The target is the NIF system FeS cluster assembly NifU N-terminal domain-containing protein from an unclassified member of the Desulfobacteraceae.

Target sequence, numbered sequentially from its first residue: MCLADGYGRVTGSCGDTVEIFLRFEKGKVKQASFQTDGCGSSTVCGSFAAELALGRTPDELTDITGETILEILGGLPEEDRHCAFLAADALQESLHNFMTRGKGKHQNSQL

Starting nanobody sequence, also numbered sequentially: EVQLVESGGGVVQPGGSLRLSCVASRIDFSLSIMAWYRQTPGNQRDWLATISISGLTTYADSVKGRFTVSRDNAKNTVYLQMNSLRPEDTALYYCRDFNNNYWGQGTLVTVSS

In silico complex, binder last:
């Protein structure tokens, strides 16, 4: 995973875990991937979250929510709706990881 | 600058078939999640089907088993194959690009005896 610039891992109350990996080039997501140990709905939601991120800037990524993923899928059964929010949370965690890793590199001396 | 153009609409008898096309220009279509919607007068656009970049498909219950979405990235085109058409399928059909947030102008389908 040396190619990932951002990494997010979220485990929901259901026990399902979604991971999202982002690589940025020229300020935009160039590559995105996911992993999950969850059911088919977690796989579908994770896949769409990663694919929706492609070509977006960090600011544009903040707009991707669980509701965004539900819209792409035309909704989900009530028992599966949490998968969309779990995937969106993993994506936001990956973004947060990317943003804080850059700041961490420069915080050593506050030059 | 980005354009999505639907085509393939027309008049068809109940039980018939049509294949709609949506051609994208000035975008890398292979990097877009695409969907089909339809709209009847006085109503909001209804979601029908989505196809992911990797080819994963999902369908509204009203069309599952009758409609099939597919893509041909070499032709920058998304298709909607519509079988067993019913009068209630009469609508203006649109494609949508979720990654760039664009809509097409629509193609009219009329199912009438």
């Amino acid at each position: 995973m040396c190619l990932a610039d951002g990494y997010g891992r979220v485990t929901g109350s259901c026990g399902d875990t979604v991971e999202i990996f982002l690589r940025f080039e020229k300020g935009k997501v160039k590559q995105a991937s996911f992993q999950t140990d969850g059911c088919g709905s977690s796989t579908v939601c994770g896949s769409f979250a990663a694919e929706l991120a492609l070509g977006r800037t960090p600011d544009e990524l903040t707009d991707i929510t669980g509701e965004t993923i539900l819209e792409i899928l035309g909704g989900l059964p009530e028992e599966d709706r949490h998968c969309a929010f779990l995937a969106a949370d993993a994506l936001q965690e990956s973004l947060h990881n990317f943003m804080t890793r850059g700041k961490g590199k420069h915080q050593n001396s506050q030059l | 600058e980005v354009q999505l153009v639907e085509s393939g609409g027309g008049v068809v008898q109940p039980g018939g078939s049509l294949r709609l096309s949506c051609v994208a220009s000035r975008i890398d279509f292979s990097l877009s999640i695409m969907a089909w919607y339809r709209q009847t007068p006085g109503n909001q656009r209804d979601w029908l089907a989505t196809i992911s970049i990797s080819g994963l498909t999902t369908y509204a219950d009203s069309v599952k088993g009758r409609f099939t979405v597919s893509r041909d990235n070499a032709k920058n085109t998304v298709y909607l194959q519509m079988n067993s058409l019913r009068p209630e399928d009469t609508a203006l059909y649109y494609c949508r690009d979720f990654n760039n947030n664009y809509w097409g102008q629509g193609t009219l389908v009329t199912v009438s005896s």

The structures and binding effects described here are computed predictions; none has been measured.

The first mutant carries two neighboring CDR2 substitutions, lysine in place of Ser52 and tryptophan in place of Ile53. Following them, the complex with the target is predicted to be far less stable, so the starting design remains the current lead. In that lead, Ser52 sits against the target's Phe48, while Ile53 packs against the target's Glu51 and hydrogen-bonds to it through its own backbone. The model finds no reliable placement for the mutant, so its new contacts cannot be read. One likely problem is bulk, since both new side chains are much larger than the ones they replace.

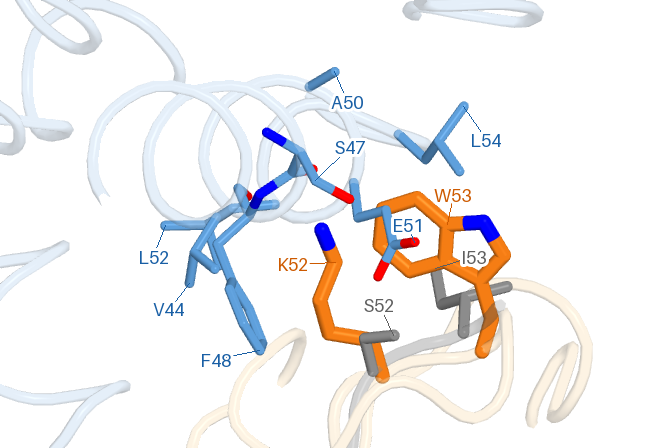
The binder's Ser52 and Ile53 are in gray, their replacements lysine and tryptophan in orange, and target residues including Phe48 and Glu51 in blue, with the mutant laid onto the earlier design's pose. Dashes in these pictures mark polar contacts in a single prediction; the description keeps to bonds found in a majority of the models.

The second mutant puts tryptophan in place of Ile33 in CDR1 and phenylalanine in place of Thr58 at the end of CDR2. Together they likely make the binder a much looser one than the current lead, which is kept. Ile33 is a central nonpolar contact, touching Phe48, Glu51, Leu52 and Ile72 of the target, whereas Thr58 only grazes the target's Leu73. The mutant's pose is too uncertain to show what replaces these contacts. Two larger aromatic groups may be hard to fit here, but the pair does not reveal which one does the harm.

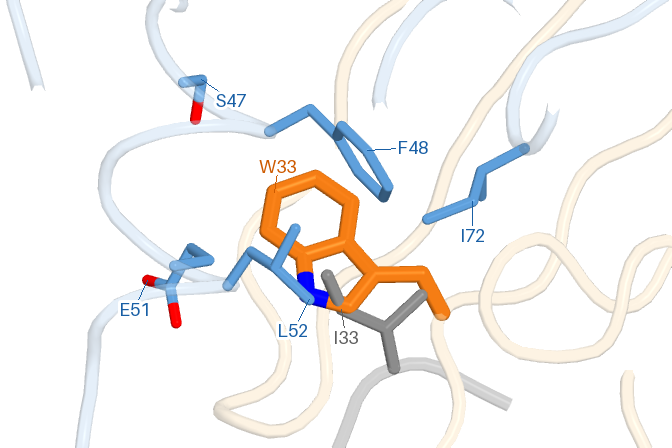
Tryptophan in place of the binder's Ile33, shown with the target's Ser47, Phe48, Glu51, Leu52 and Ile72.

The third mutant has a single CDR3 substitution, aspartate in place of Asn99. With it, the binder is expected to bind less tightly, and the current lead does not change. The Asn99 side chain hydrogen-bonds to the backbone of the target's Glu51. Aspartate gives that up and forms a salt bridge with the target's Arg56 instead, while the binder's Ile33 loses its packing on Glu51. The new charge pair apparently does not repay what is lost around Glu51.

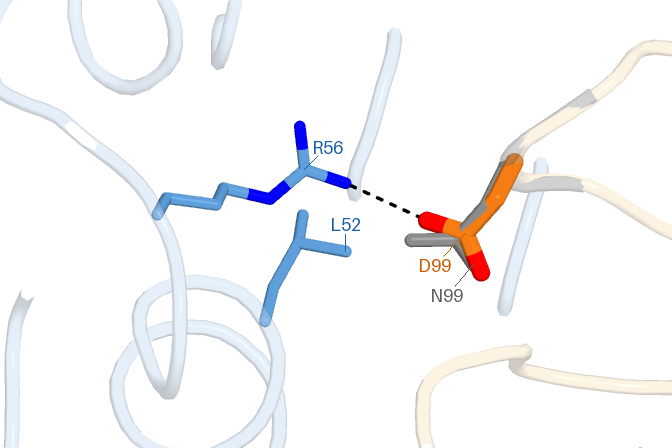
Aspartate in place of the binder's Asn99, shown with the target's Leu52 and Arg56, with the old binder laid onto the new pose.

The fourth mutant combines aspartate in place of Ile33 with arginine in place of Asn99. Its predicted affinity for the target decreases, and the current lead stands. Asp33 still packs on the target's Phe48, but loses the contacts Ile33 made with Leu52 and Ile72 and brings a negative charge close to the target's Glu51. Arg99 exchanges the hydrogen bond to Glu51's backbone for one to the backbone of the target's Leu54. Repulsion between the two acids is a plausible part of the cost, though the arginine may contribute too.

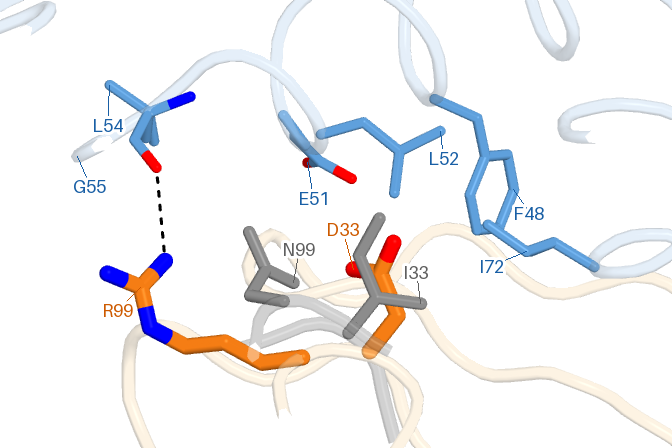
Aspartate in place of the binder's Ile33 and arginine in place of its Asn99, shown with target residues including Phe48, Glu51 and Leu54.

The fifth mutant places tyrosine at Ile33 and isoleucine at Phe98 in CDR3. By prediction, it should bind the target far less avidly than the current lead, which carries on unaltered. Before the change, Ile33 fills the nonpolar area around the target's Phe48, Leu52 and Ile72, and Phe98 also packs on Ile72. No trustworthy pose emerges for the mutant. Tyrosine adds both size and a polar hydroxyl where a compact nonpolar side chain had been, which may be unfavorable, but the effect of isoleucine at 98 cannot be separated from it.

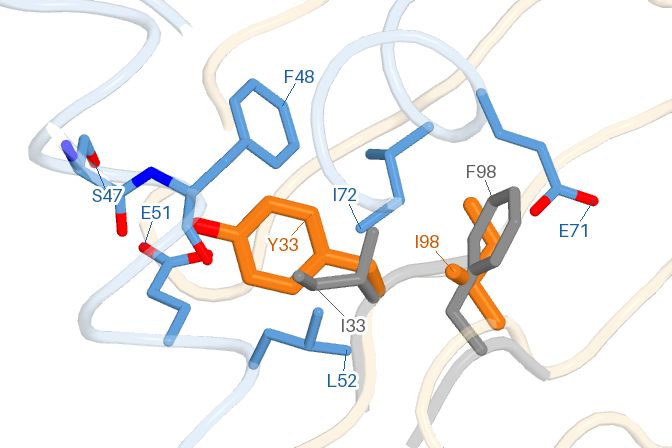
Tyrosine in place of the binder's Ile33 and isoleucine in place of its Phe98, laid onto the earlier pose, with target residues including Phe48, Leu52 and Ile72.

The sixth mutant tests glutamine in place of Arg96 in CDR3, alone. With this substitution, the binder is predicted to grip the target much worse, and the current lead is retained. Arg96 forms a salt bridge with the target's Glu71; Gln96 makes no lasting contact with the target at all. Glutamine is polar but uncharged, so the loss of charge pairing with Glu71 is the likely reason.

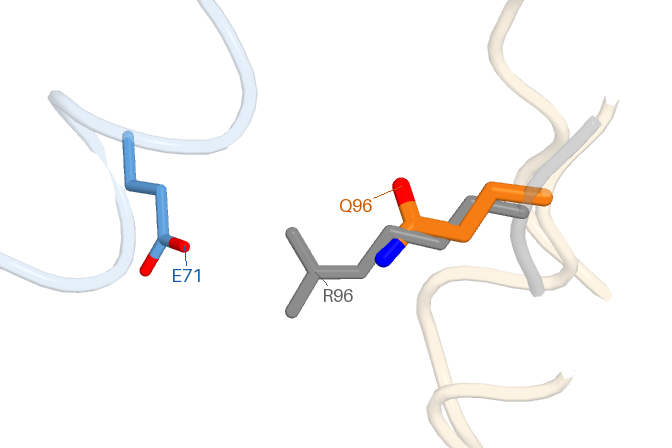
Glutamine in place of the binder's Arg96, shown with the target's Glu71.

The seventh mutant joins tryptophan in place of Leu56 in CDR2 to leucine in place of Phe98. Following these substitutions, the modelled complex is far less stable, and the current lead holds its place. Leu56 packs on the target's Val44 and Phe48, but Trp56 keeps only Val44. Leu98 still packs on Ile72 and gains a backbone hydrogen bond to the target's Arg56, while the binder's Ile33 loses Ile72. Tryptophan's bulk may disturb the nonpolar packing, although the two substitutions cannot be judged separately.

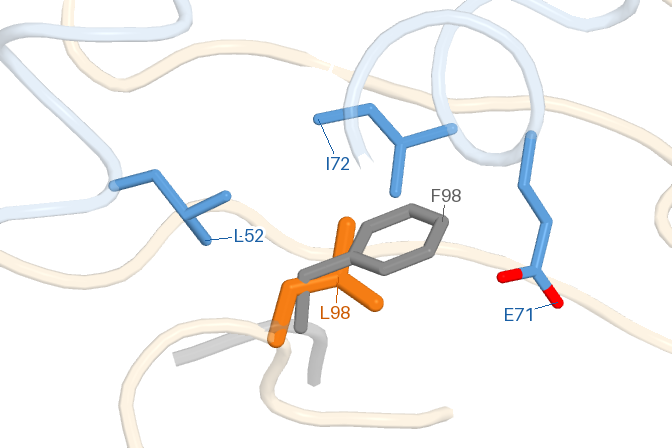
Leucine in place of the binder's Phe98, shown with the target's Leu52, Glu71 and Ile72.

The eighth mutant has arginine in place of Leu31 in CDR1 and valine in place of Thr58. These substitutions likely make the binder a tighter one than the current lead, and the mutant takes over that role. Leu31 had no lasting contact with the target; Arg31 hydrogen-bonds to the backbone of the target's Lys30. At 58, a marginal touch on the target's Leu73 becomes real packing. A polar group reaching exposed backbone and a nonpolar one meeting leucine both make chemical sense, but how much each contributes is unresolved.

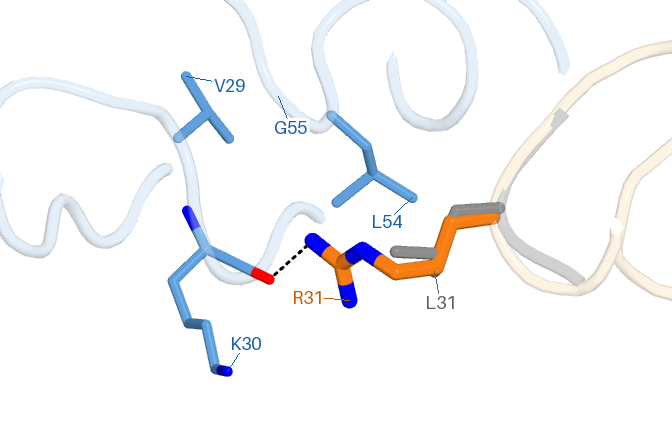
Arginine in place of the binder's Leu31, shown with the target's Val29, Lys30, Leu54 and Gly55.

The ninth mutant, built on this new lead, carries valine in place of Ile33 and phenylalanine in place of Leu56. With both, the binder is expected to bind far less tightly, so the lead with Arg31 and Val58 is kept. Ile33 packs on the target's Phe48, Glu51, Leu52 and Ile72, and Leu56 on Val44 and Phe48. The mutant's placement is not dependable enough to trace their fate. Both replacements are nonpolar, so size is the likelier issue: one side chain shrinks and the other grows.

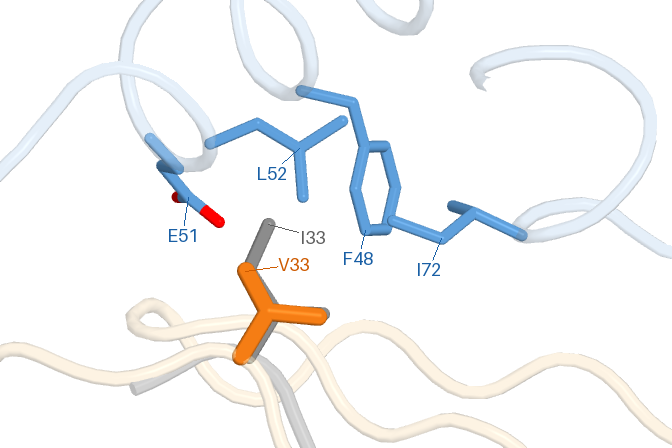
Valine in place of the binder's Ile33, shown with the target's Phe48, Glu51, Leu52 and Ile72.

The tenth mutant changes two adjacent CDR2 residues, with isoleucine in place of both Leu56 and Thr57. Its predicted affinity for the target increases, and it becomes the current lead. The contacts do not explain why. Ile56 keeps its packing on the target's Phe48 but gives up Val44, position 57 has no lasting target contact before or after, and the binder's Ile33 no longer packs on Ile72. The gain belongs to the pair, as neither substitution is tested alone.

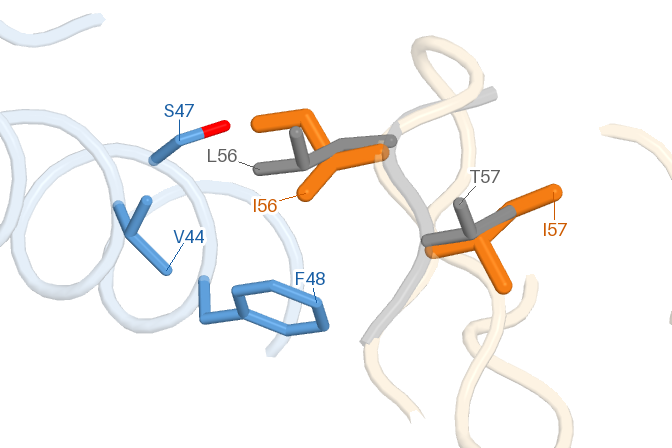
Isoleucine in place of the binder's Leu56 and Thr57, shown with the target's Val44, Ser47 and Phe48.

The eleventh mutant combines phenylalanine in place of Ile53 with glycine in place of Arg96. It should, by prediction, bind the target far less avidly than the current lead, which is not replaced. Ile53 packs on the target's Glu51 and holds it with a backbone hydrogen bond; Arg96 pairs with the target's Glu71. The mutant yields no pose firm enough to compare. Glycine has no side chain with which to answer Glu71's charge, a likely contributor, though phenylalanine may also do damage.

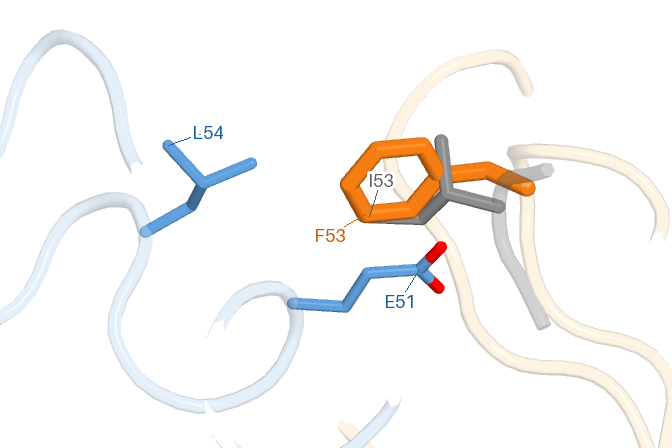
Phenylalanine in place of the binder's Ile53, shown with the target's Glu51 and Leu54.

The twelfth mutant returns to position 53 with aspartate in place of Ile53 as its only substitution. With it, the binder is predicted to grip the target much worse, leaving the current lead as it was. The original isoleucine lies directly against the target's Glu51. Where the aspartate ends up is unclear, because the modelled pose is unreliable, but a second negative charge beside Glu51 would be expected to repel it.

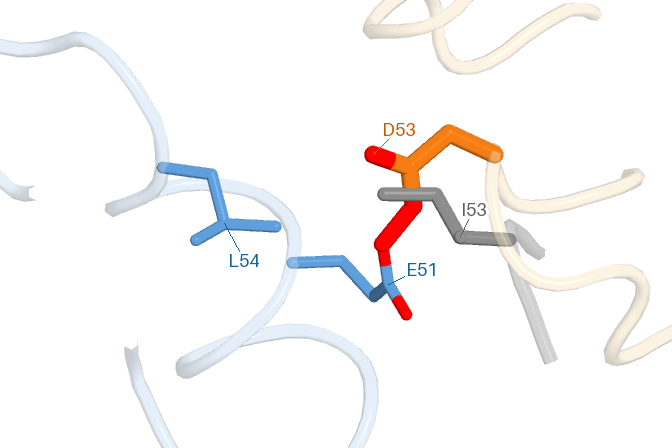
Aspartate in place of the binder's Ile53, shown with the target's Glu51 and Leu54.

The thirteenth mutant substitutes valine in place of Thr50, at the start of CDR2. Following this single change, the complex with the target is predicted to be more stable, and the mutant becomes the current lead. Thr50 packs on the target's Phe48 and Ile72 and hydrogen-bonds to Ile72's backbone. Val50 keeps only the Phe48 packing, while the side chain of the binder's framework residue Trp47 now hydrogen-bonds to Ile72's backbone. A fully nonpolar side chain probably suits Phe48 well, with Trp47 taking over the polar contact.

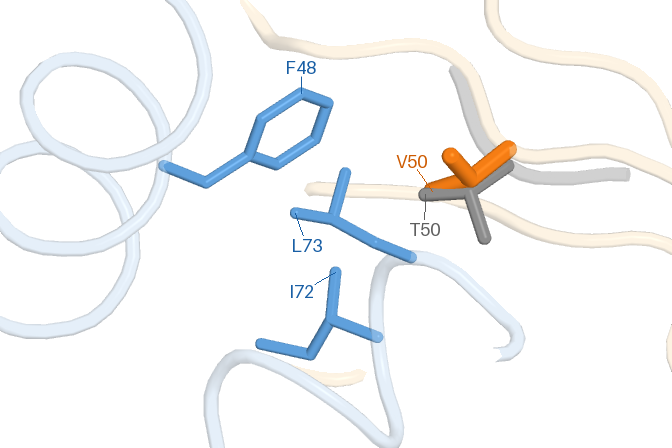
Valine in place of the binder's Thr50, shown with the target's Phe48, Ile72 and Leu73.

The fourteenth mutant pairs glutamate in place of Ile33 with threonine in place of Ser52. The two likely make the binder a much looser one than the current lead, which stays in place. Ile33 now packs on the target's Phe48, Glu51 and Leu52, and Ser52 on Phe48. The prediction does not settle on a clear binding pose for the mutant. Glutamate would bring negative charge toward Glu51, a probable source of trouble, while the part played by the slightly larger threonine stays unknown.

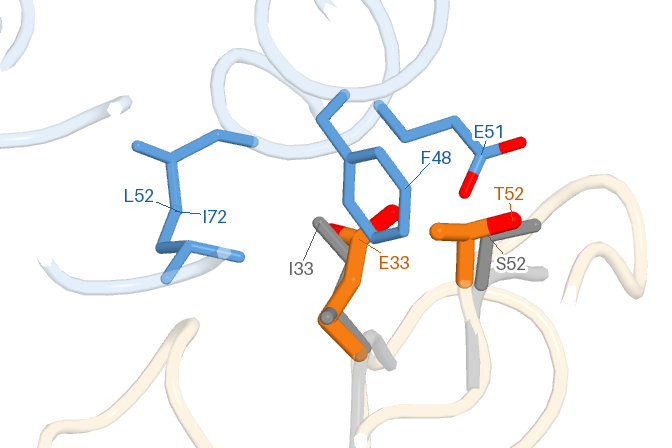
Glutamate in place of the binder's Ile33 and threonine in place of its Ser52, laid onto the earlier pose, with the target's Phe48, Glu51, Leu52 and Ile72.

The fifteenth mutant has phenylalanine in place of Ser52 and nothing else. With this substitution, the binder is expected to bind far less tightly, and the current lead is unchanged. Ser52 touches only the target's Phe48, whereas Phe52 packs on Val44, Ser47, Phe48 and Glu51. Yet the binder as a whole settles in a different pose. The larger ring probably cannot be accommodated in the original arrangement, so its extra local contacts come at the expense of that arrangement.

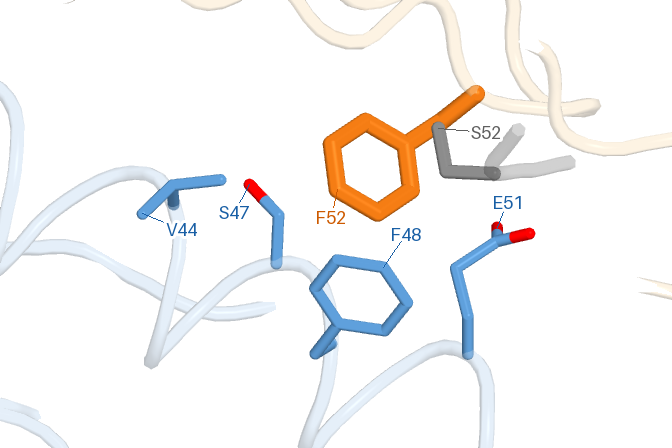
Phenylalanine in place of the binder's Ser52, shown with the target's Val44, Ser47, Phe48 and Glu51.

The sixteenth mutant places glutamine at Arg96 and isoleucine at Phe98. Its predicted affinity for the target is about maintained, and with no clear gain the current lead is kept. Gln96 loses the salt bridge to the target's Glu71. Ile98 still packs on Ile72 but drops Phe98's backbone hydrogen bond to Arg56, and the binder's Asn99 loses a hydrogen bond to Leu54's backbone. Val50 gains packing on Leu73. That one gain does not obviously balance the losses, so the contacts leave the result unexplained.

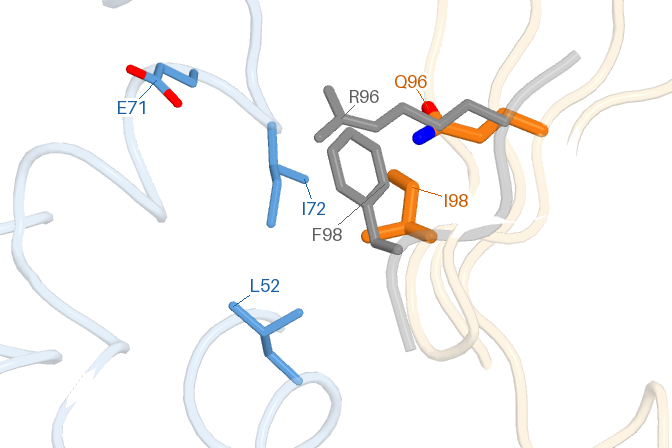
Isoleucine in place of the binder's Phe98 and glutamine in place of its Arg96, shown with the target's Leu52, Glu71 and Ile72.

The seventeenth mutant has proline in place of Arg96 as its sole substitution. It is predicted to bind the target far less avidly than the current lead, which therefore remains. Arg96's salt bridge with the target's Glu71 is the contact at stake, and the mutant's pose is too doubtful to show any substitute for it. Proline carries no charge to pair with Glu71, which probably accounts for at least part of the loss.

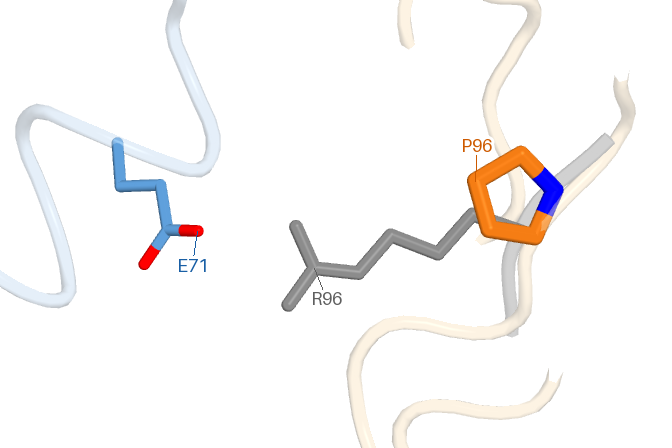
Proline in place of the binder's Arg96, laid onto the earlier pose, with the target's Glu71.

The eighteenth mutant combines serine in place of Val58 with asparagine in place of Phe98. With these substitutions, the binder is predicted to grip the target much worse, and the current lead is not displaced. Ser58 grazes the target's Leu73 much as Val58 does in this lead. Asn98 still packs on Ile72 and hydrogen-bonds to its backbone, but the backbone hydrogen bond to Arg56 disappears, as does Asn99's bond to Leu54's backbone. Replacing an aromatic side chain with a small polar one beside Ile72 is a likely weakness, though serine's share is not isolated.

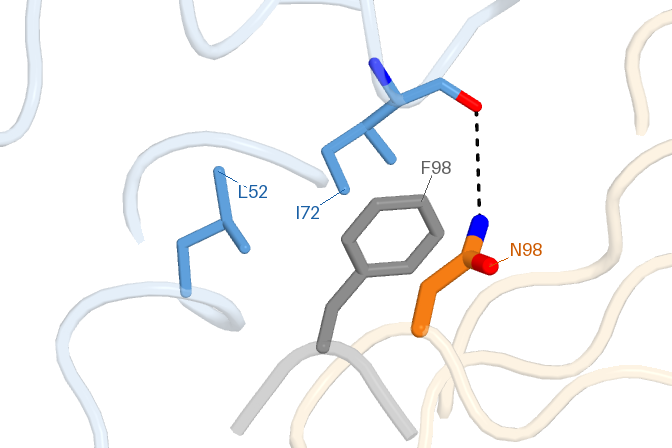
Asparagine in place of the binder's Phe98, shown with the target's Leu52 and Ile72.

The best design overall is the mutant that introduced Val50. It carries Arg31, Val50, Ile56, Ile57 and Val58, and is predicted to bind far better than the starting nanobody.

Final nanobody sequence: EVQLVESGGGVVQPGGSLRLSCVASRIDFSRSIMAWYRQTPGNQRDWLAVISISGIIVYADSVKGRFTVSRDNAKNTVYLQMNSLRPEDTALYYCRDFNNNYWGQGTLVTVSS

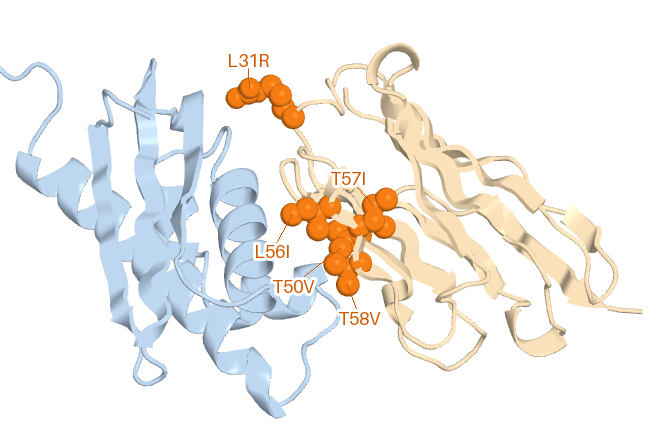
The whole final complex, with the target in pale blue, the binder in pale orange, and the side chains that differ from the starting design as orange spheres.

For this target, the predictions favor a compact nonpolar center facing Phe48, Glu51 and Leu52, edged by a few well-placed polar contacts. Isoleucine at binder position 33 is the best choice seen: larger, smaller and acidic replacements all fare worse, though each was tried alongside another substitution. Valine at 50 is favored on its own evidence. Isoleucine at 56 is favored only as a pair with isoleucine at 57, and mutants with an aromatic residue at 56 do poorly.

Position 52 appears to want a small side chain, since phenylalanine alone is predicted to be very costly. Position 53 favors isoleucine against Glu51, and aspartate there is clearly disfavored. Ser54, which hydrogen-bonds to Glu51 through both backbone and side chain, was never varied and is sensibly kept.

In CDR3, arginine at 96 answers Glu71, and losing it alone is predicted to be severe. The near-neutral result with glutamine at 96 and isoleucine at 98 shows that this need can depend on the surrounding sequence. Phenylalanine at 98 remains the safe choice beside Ile72, and asparagine at 99 is preferred over aspartate. Arginine at 31 and valine at 58 are supported as a pair. Above all, the predictions advise against adding negative charge near Glu51 or forcing bulky side chains into the tight CDR2 contact with Phe48.